# Antibody Fv variants against a Bacillales single-stranded DNA-binding protein

Target, single-stranded DNA-binding protein (possibly one domain): MDCLKLAIQEVENLNPGEMFLVKDLFKGYEWNRLAIGDRRSLGALFLHEVKYGELSGVIEIGIKSSANQQQYKKR

Starting Fv, numbered sequentially along each chain: VH: QVQLVQSGAEVKKPGASVKVSCKAFGYSFTNSLMHWVRQAPGQGLEWVGWINVYLGRTRYAQKFQGRVTMTRDTSISTAYMELSRLRSDDTAVYYCARGNIFLGSALDSWGQGTMVTVSS VL: DIQMTQSPSSVSASVGDRVTIACQASQYIDDELNWYQQRPGKAPQLLIYKATSLHSGVPSRFSGSGSGTDFTLTINSLQPEDFATYYCQQPGRKADTFGGGTKLEIK

The two are predicted to dock like this:
Amino acid sequence: MDCLKLAIQEVENLNPGEMFLVKDLFKGYEWNRLAIGDRRSLGALFLHEVKYGELSGVIEIGIKSSANQQQYKKR
Amino acid sequence: QVQLVQSGAEVKKPGASVKVSCKAFGYSFTNSLMHWVRQAPGQGLEWVGWINVYLGRTRYAQKFQGRVTMTRDTSISTAYMELSRLRSDDTAVYYCARGNIFLGSALDSWGQGTMVTVSS
Amino acid sequence: DIQMTQSPSSVSASVGDRVTIACQASQYIDDELNWYQQRPGKAPQLLIYKATSLHSGVPSRFSGSGSGTDFTLTINSLQPEDFATYYCQQPGRKADTFGGGTKLEIK
């Protein structure tokens, strides 16, 4: 499963102003099936796309959640 | 244990192309970025571009746009940079460097460099 | 593009000295600045990432400071193996940019 591509595609379904975590772009059972290392890699690759890649200018970087997960906002 | 091993030195004439390879060892190649950075003799570091190994997407410095192509082969953990229509001021050592996605894309591992000499 | 200006372009120092190298960004870059060391004839090596974080295996005599546009690399108690060329670098949205380098020579 190409999780990063799926996450990038799902961003297109967000409304402007919506706040989210990377896990929110997946169904709960899909996210729970990922190994912890895969979740960390996906999170880091997604952040790279927000800073420097396809999502630059589309997604705002927020503060980290209380669970230390990177928060985002759709523009 | 992370190691990047580059192909050997090349001597080219103006107008030719060169393709440099960079084979990765000791880490998850697909969950990474590969940058290419060059250094002309006696000069500083100049960024050429990156390839997102996972997506296959590229970003090139403006001065190389149209002359550089970065690719990868995930089956053999190897990245490539091809530079076309070479001219003498392309003479440089070309480095590959891993962009570590966990360190803010810092270039935390570098290949040994490939000298490309362009002379008539 | 963001331009990175390093100063000085070169410095001569003795073993044991404290050396400070400056890097200035043309635009606000928060803490998105990395420092590299390049010894003669060798590939660069990462020293500091995110302005202040010491890369694994780098001696504690190296430190980084700054945020926004003004950044500093400091070497406390210079050792013979530290004379090299130092580069700052910012990862950018359009392009990465390196500073011009600072050559540290032993006196």

All structures and binding effects here come from computation, not measurement.

## Trial 1: VH N31F/Y54F and VL P91Y

Predicted status of these changes: affinity greatly diminished versus the starting Fv, which remains the working design. Beforehand, VH N31 rests on target S41 and VL P91 on target Y52, while VH Y54 hydrogen-bonds to target D2 and the C3 backbone. The variant cannot be placed reliably. The lost hydroxyl or the added bulk could be responsible.

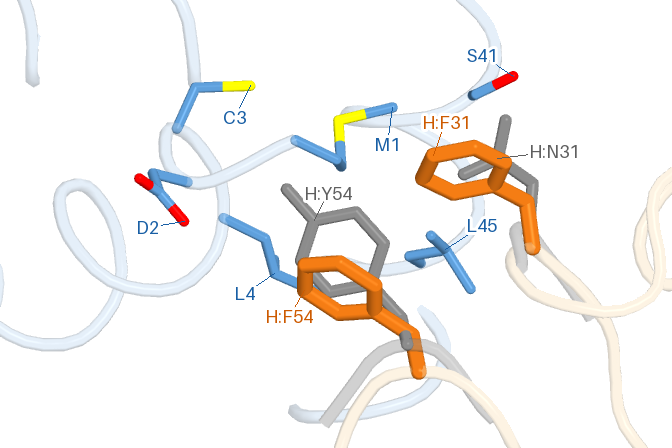
VH Y54F/N31F near target D2, C3, S41 and L45, with old side chains gray, new ones orange and target residues blue. Only one of the repeated predictions is pictured each time, with dashes for its possible hydrogen bonds; the discussion ignores those that don't recur across predictions.

## Trial 2: VH R57L and VL K50V/R93K

This set is expected to be highly detrimental to binding, relative to the working design. It replaces VH R57, salt-bridged to target E54; VL K50, near the like-charged target K51; and VL R93, hydrogen-bonded to target S56 and the K51 backbone. No dependable complex emerges, so the cause stays open.

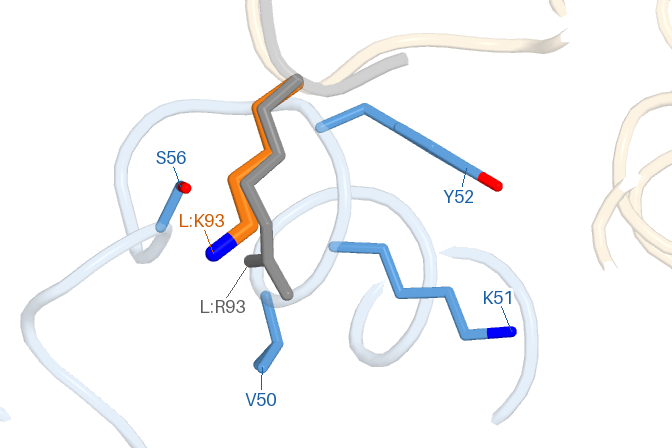
VL R93K beside target V50, K51, Y52 and S56.

## Trial 3: VH W50H/L55G/F102T

According to the prediction, this variant binds far worse than the working design. Originally VH W50 covers target H48 and Y52, VH L55 meets target L4, K5 and E49, and VH F102 lies along target R40, S41 and A44. Shrinking all three plausibly removes needed nonpolar surface, though the new binding geometry is uncertain.

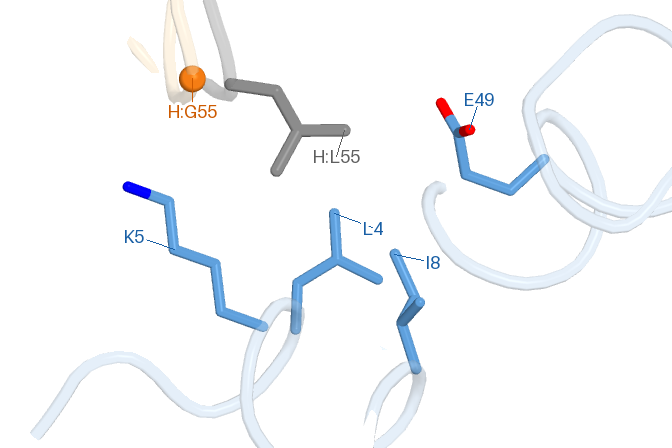
VH L55G, overlaid on the earlier design's pose, with target L4, K5, I8 and E49.

## Trial 4: VH R57T

Predicted status of VH R57T: affinity greatly improved over the working design. Arginine forms a salt bridge with target E54, whereas threonine only grazes it, and VL R93 loses its hydrogen bond to target S56. These contacts do not explain the gain. The change is carried forward.

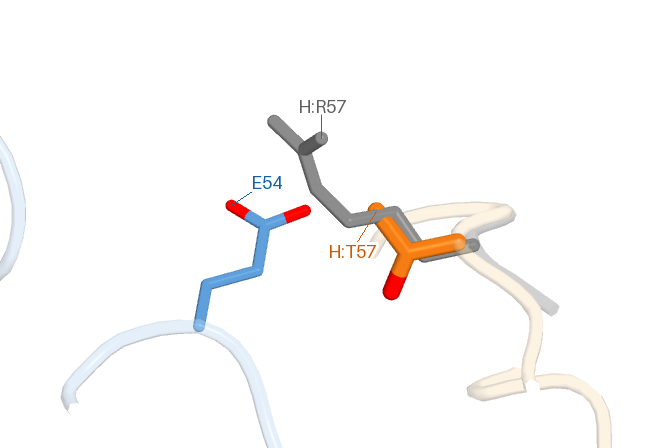
VH R57T next to target E54.

## Trial 5: VH N52I/Y54M/R59K

Relative to the working design, these changes are modelled as very harmful to binding. VH I52 touches target E49 but cannot supply asparagine's hydrogen bond. VH M54 loses tyrosine's hydrogen bonds and only brushes target D2, L4 and L45. VH K59 keeps the bond to the target Y52 backbone, so the other two changes are likelier causes, though neither is isolated.

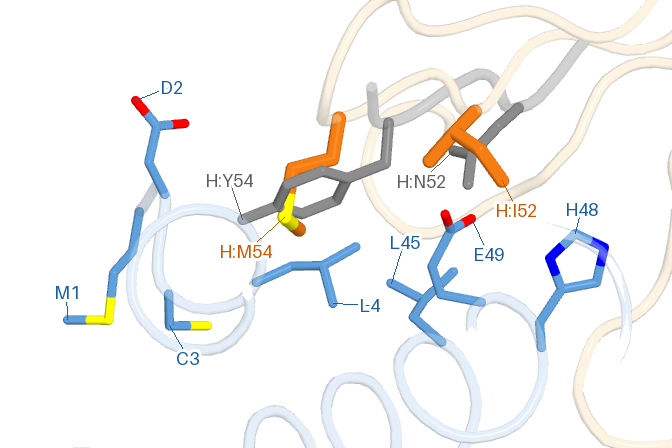
VH Y54M/N52I with target D2, L4, L45 and E49.

## Trial 6: VH Y54R

The prediction has VH Y54R binding better than the working design. Arginine gives up tyrosine's contact with target L45 and its bond to the C3 backbone, but forms a salt bridge with target D2 while still lying against L4. VH N31 also gains a hydrogen bond to target S41. Charge pairing probably outweighs the losses, and the change is kept.

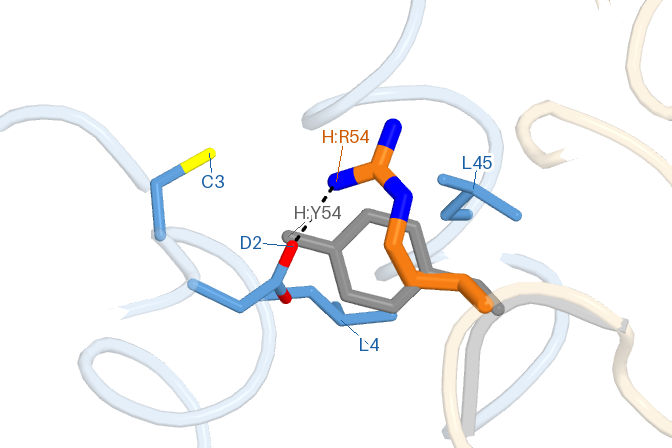
VH Y54R among target D2, C3, L4 and L45.

## Trial 7: VH L33I/I101V and VL P91I

Computed status of this combination: affinity improved over the working design. VH I33 and VL I91 keep their predecessors' partners, target H48 and Y52 respectively. VH V101 retains target A44 and L45 and adds H48. Elsewhere, VH F102 leaves target S41 and VL R93 loses its bonds to the target backbone. A better nonpolar fit may explain the gain, but no single change can be credited. All three are carried forward.

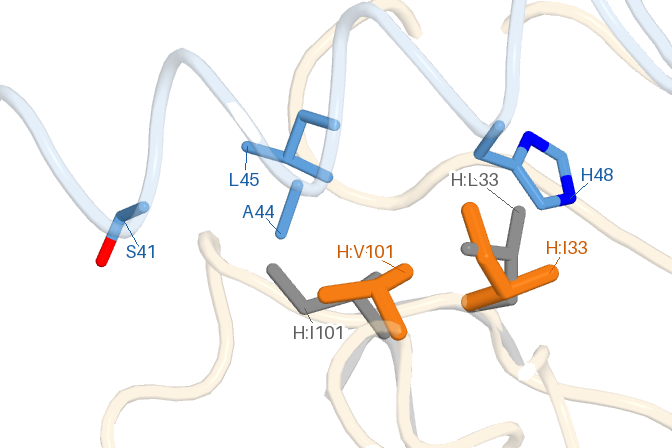
VH I101V/L33I facing target S41, A44, L45 and H48.

## Trial 8: VH R54Y

VH R54Y is expected to weaken binding relative to the working design. Tyrosine regains target L45 and the bond to the C3 backbone, but the salt bridge to target D2 disappears, as does the hydrogen bond from VH N31 to target S41. This mirrors trial 6 and supports a role for the charge.

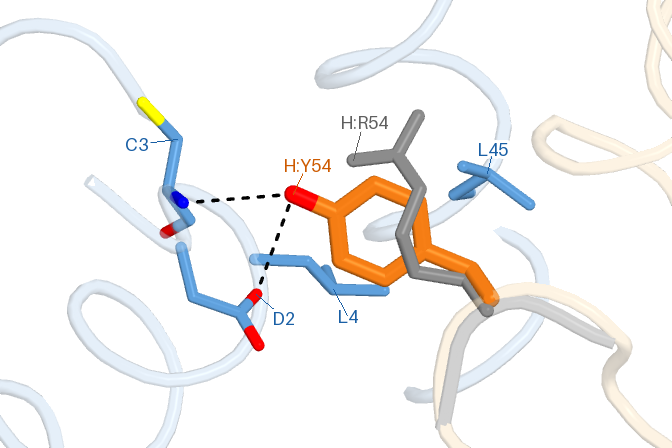
VH R54Y with target D2, C3, L4 and L45.

## Trial 9: VH V101W

According to the prediction, VH V101W binds far worse than the working design. Valine sits against A44, L45 and H48 on a target helix, while the tryptophan variant has no trustworthy placement. A site that accepts valine or isoleucine probably lacks room for an indole ring.

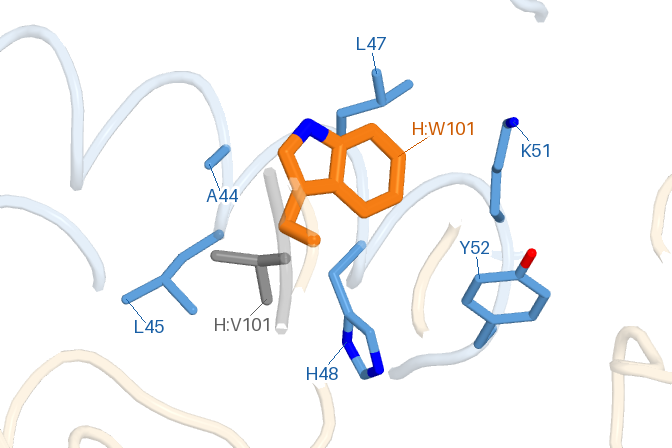
VH V101W near target A44, L45, H48 and Y52.

## Trial 10: VL I91V

Predicted status of VL I91V: affinity roughly retained from the working design. Both branched side chains lean on target Y52, suggesting that isoleucine's extra carbon adds little. The working design keeps VL I91.

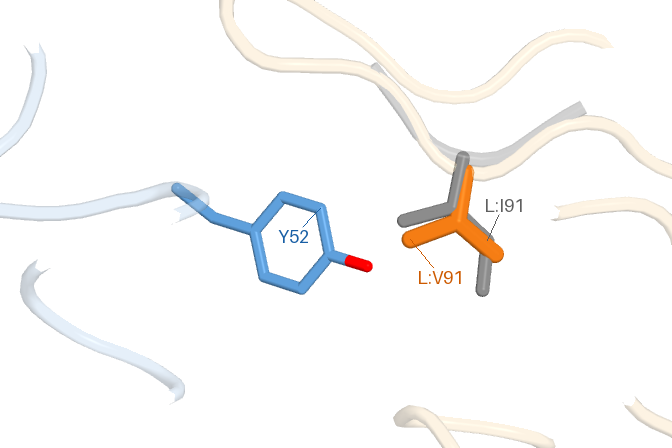
VL I91V beside target Y52.

## Trial 11: VH R54L

Compared with the working design, VH R54L is computed to be detrimental to binding. Leucine still contacts target D2 and L4 but cannot form the salt bridge, and VL E32 stops packing against target Y52. Nonpolar contact alone seems a poor substitute for a charge opposite the aspartate.

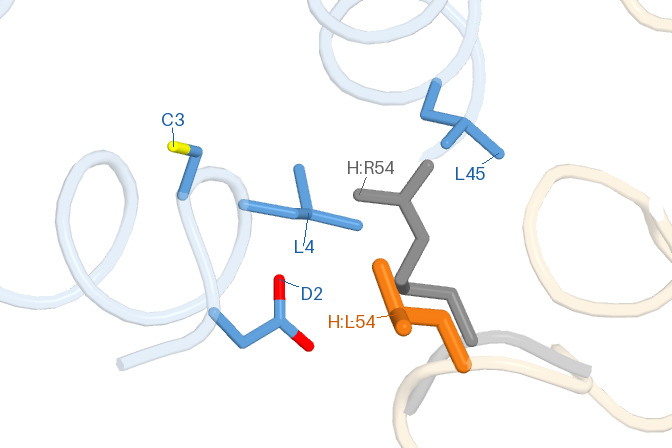
VH R54L alongside target D2, C3, L4 and L45.

## Trial 12: VL I91Y

As modelled, VL I91Y binds worse than the working design. Tyrosine meets target Y52 as isoleucine does, but VL E32 no longer packs there, so the larger ring may disturb its neighbours. VL K50 is no longer close to the like-charged target K51, which apparently does not compensate.

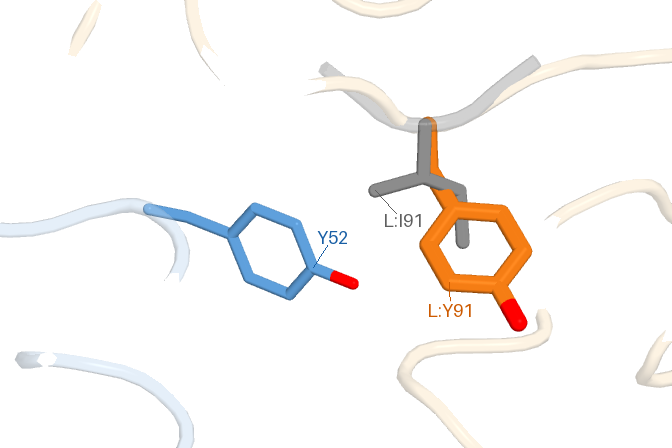
VL I91Y next to target Y52.

## Trial 13: VH S28T/R54Y/F102Y

Computed status of these changes: affinity diminished versus the working design. VH position 28 has no lasting target contact with either residue. VH Y102 keeps target R40 and A44 and adds a hydrogen bond to the S41 backbone. VH Y54 trades the salt bridge to target D2 for hydrogen bonds. Since VH R54Y is unfavourable alone, it may account for the decline, leaving the other two changes unresolved.

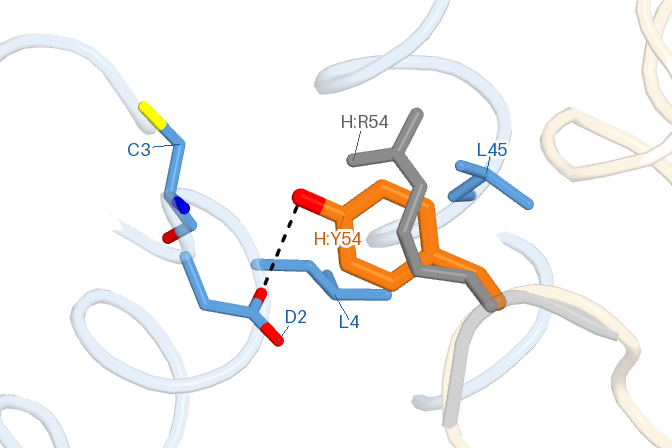
VH R54Y near target D2, C3, L4 and L45.

## Trial 14: VH L55S

VH L55S is predicted to be strongly detrimental to binding relative to the working design. Leucine spans target L4, K5 and E49. Serine keeps only K5, adding a hydrogen bond from its own backbone, and VH V101 loses target H48. The new polar bond apparently cannot replace the surface that leucine buries.

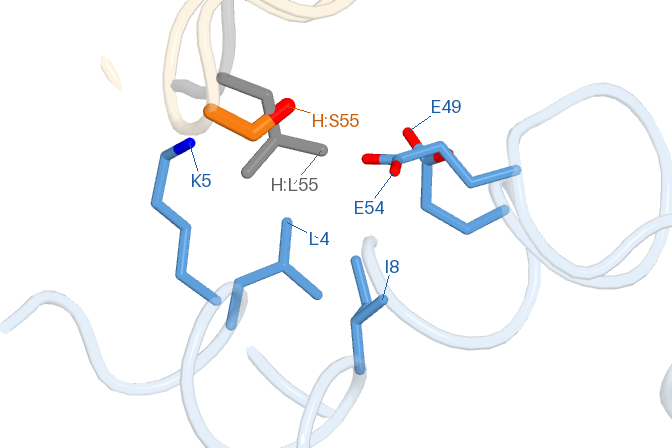
VH L55S with target L4, K5, I8 and E49.

## Trial 15: VH R59M/S105R and VL R93K

According to the prediction, this variant binds far worse than the working design. VH M59 loses the hydrogen bond to the target Y52 backbone, and VL K93 loses the one to target S56. VH R105 presses against target H48 and Y52, which serine hardly reaches. Lost bonds or crowding could each contribute, but this trial cannot separate them.

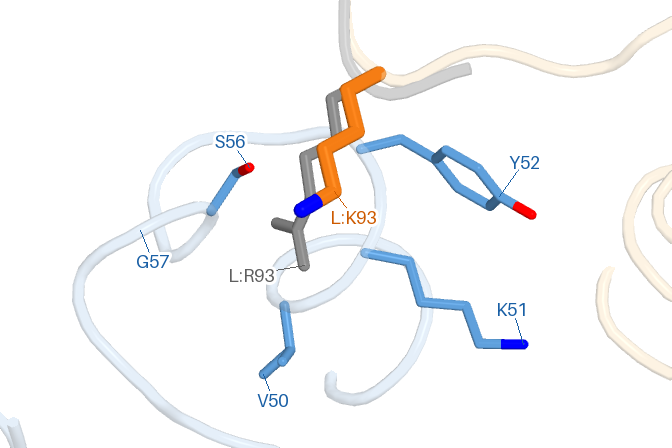
VL R93K near target K51, Y52 and S56.

## Trial 16: VH N31L

Predicted status of VH N31L: affinity diminished versus the working design. Leucine stays against target S41 but lacks the amide that hydrogen-bonds to it, a plausible reason for the drop. Packing is also lost between VH V101 and target H48, and between VL E32 and target Y52.

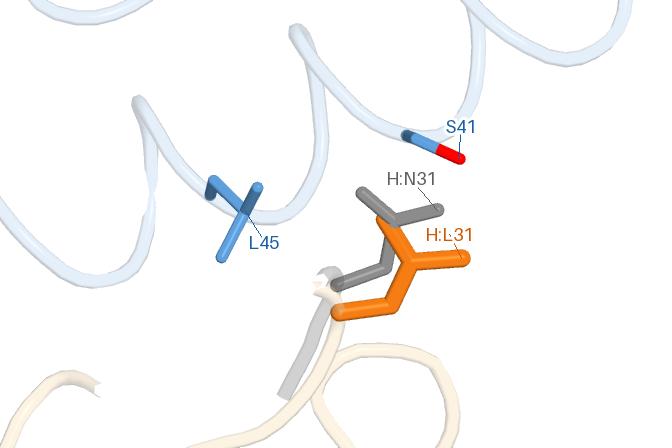
VH N31L beside target S41 and L45.

## Final design: VH L33I/Y54R/R57T/I101V and VL P91I

The best design overall is the one from trial 7. It has a confidently modelled interface and is predicted to bind far better than the starting Fv.

Final sequence: VH: QVQLVQSGAEVKKPGASVKVSCKAFGYSFTNSIMHWVRQAPGQGLEWVGWINVRLGTTRYAQKFQGRVTMTRDTSISTAYMELSRLRSDDTAVYYCARGNVFLGSALDSWGQGTMVTVSS VL: DIQMTQSPSSVSASVGDRVTIACQASQYIDDELNWYQQRPGKAPQLLIYKATSLHSGVPSRFSGSGSGTDFTLTINSLQPEDFATYYCQQIGRKADTFGGGTKLEIK

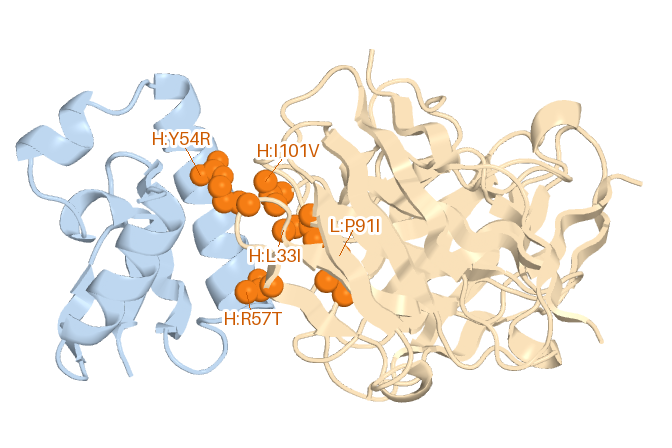
The whole final complex, with the target pale blue, the binder pale orange and side chains that differ from the start as orange spheres.

## What this target wants from a binder

The predictions favour a nonpolar core over target A44, L45, H48 and Y52, made of compact branched residues at VH 33, VH 101 and VL 91 (isoleucine or valine at the last), alongside the aromatic VH W50 and F102. Near the target's N-terminus, they favour arginine at VH 54 opposite target D2 and leucine at VH 55 against target L4 and K5. At VH 57, threonine is much preferred to arginine, so not every salt bridge pays.

Hydrogen bonds surround this core: VH N31 to target S41, VH N52 to target E49, VH R59 to the target Y52 backbone and VL R93 to target S56. Of these, only VH N31 is tested alone. VL E32 pairs with target K51 but is never varied.

The predictions argue against tryptophan at VH 101, tyrosine at VL 91, serine at VH 55, leucine at VH 31 and uncharged replacements for VH R54.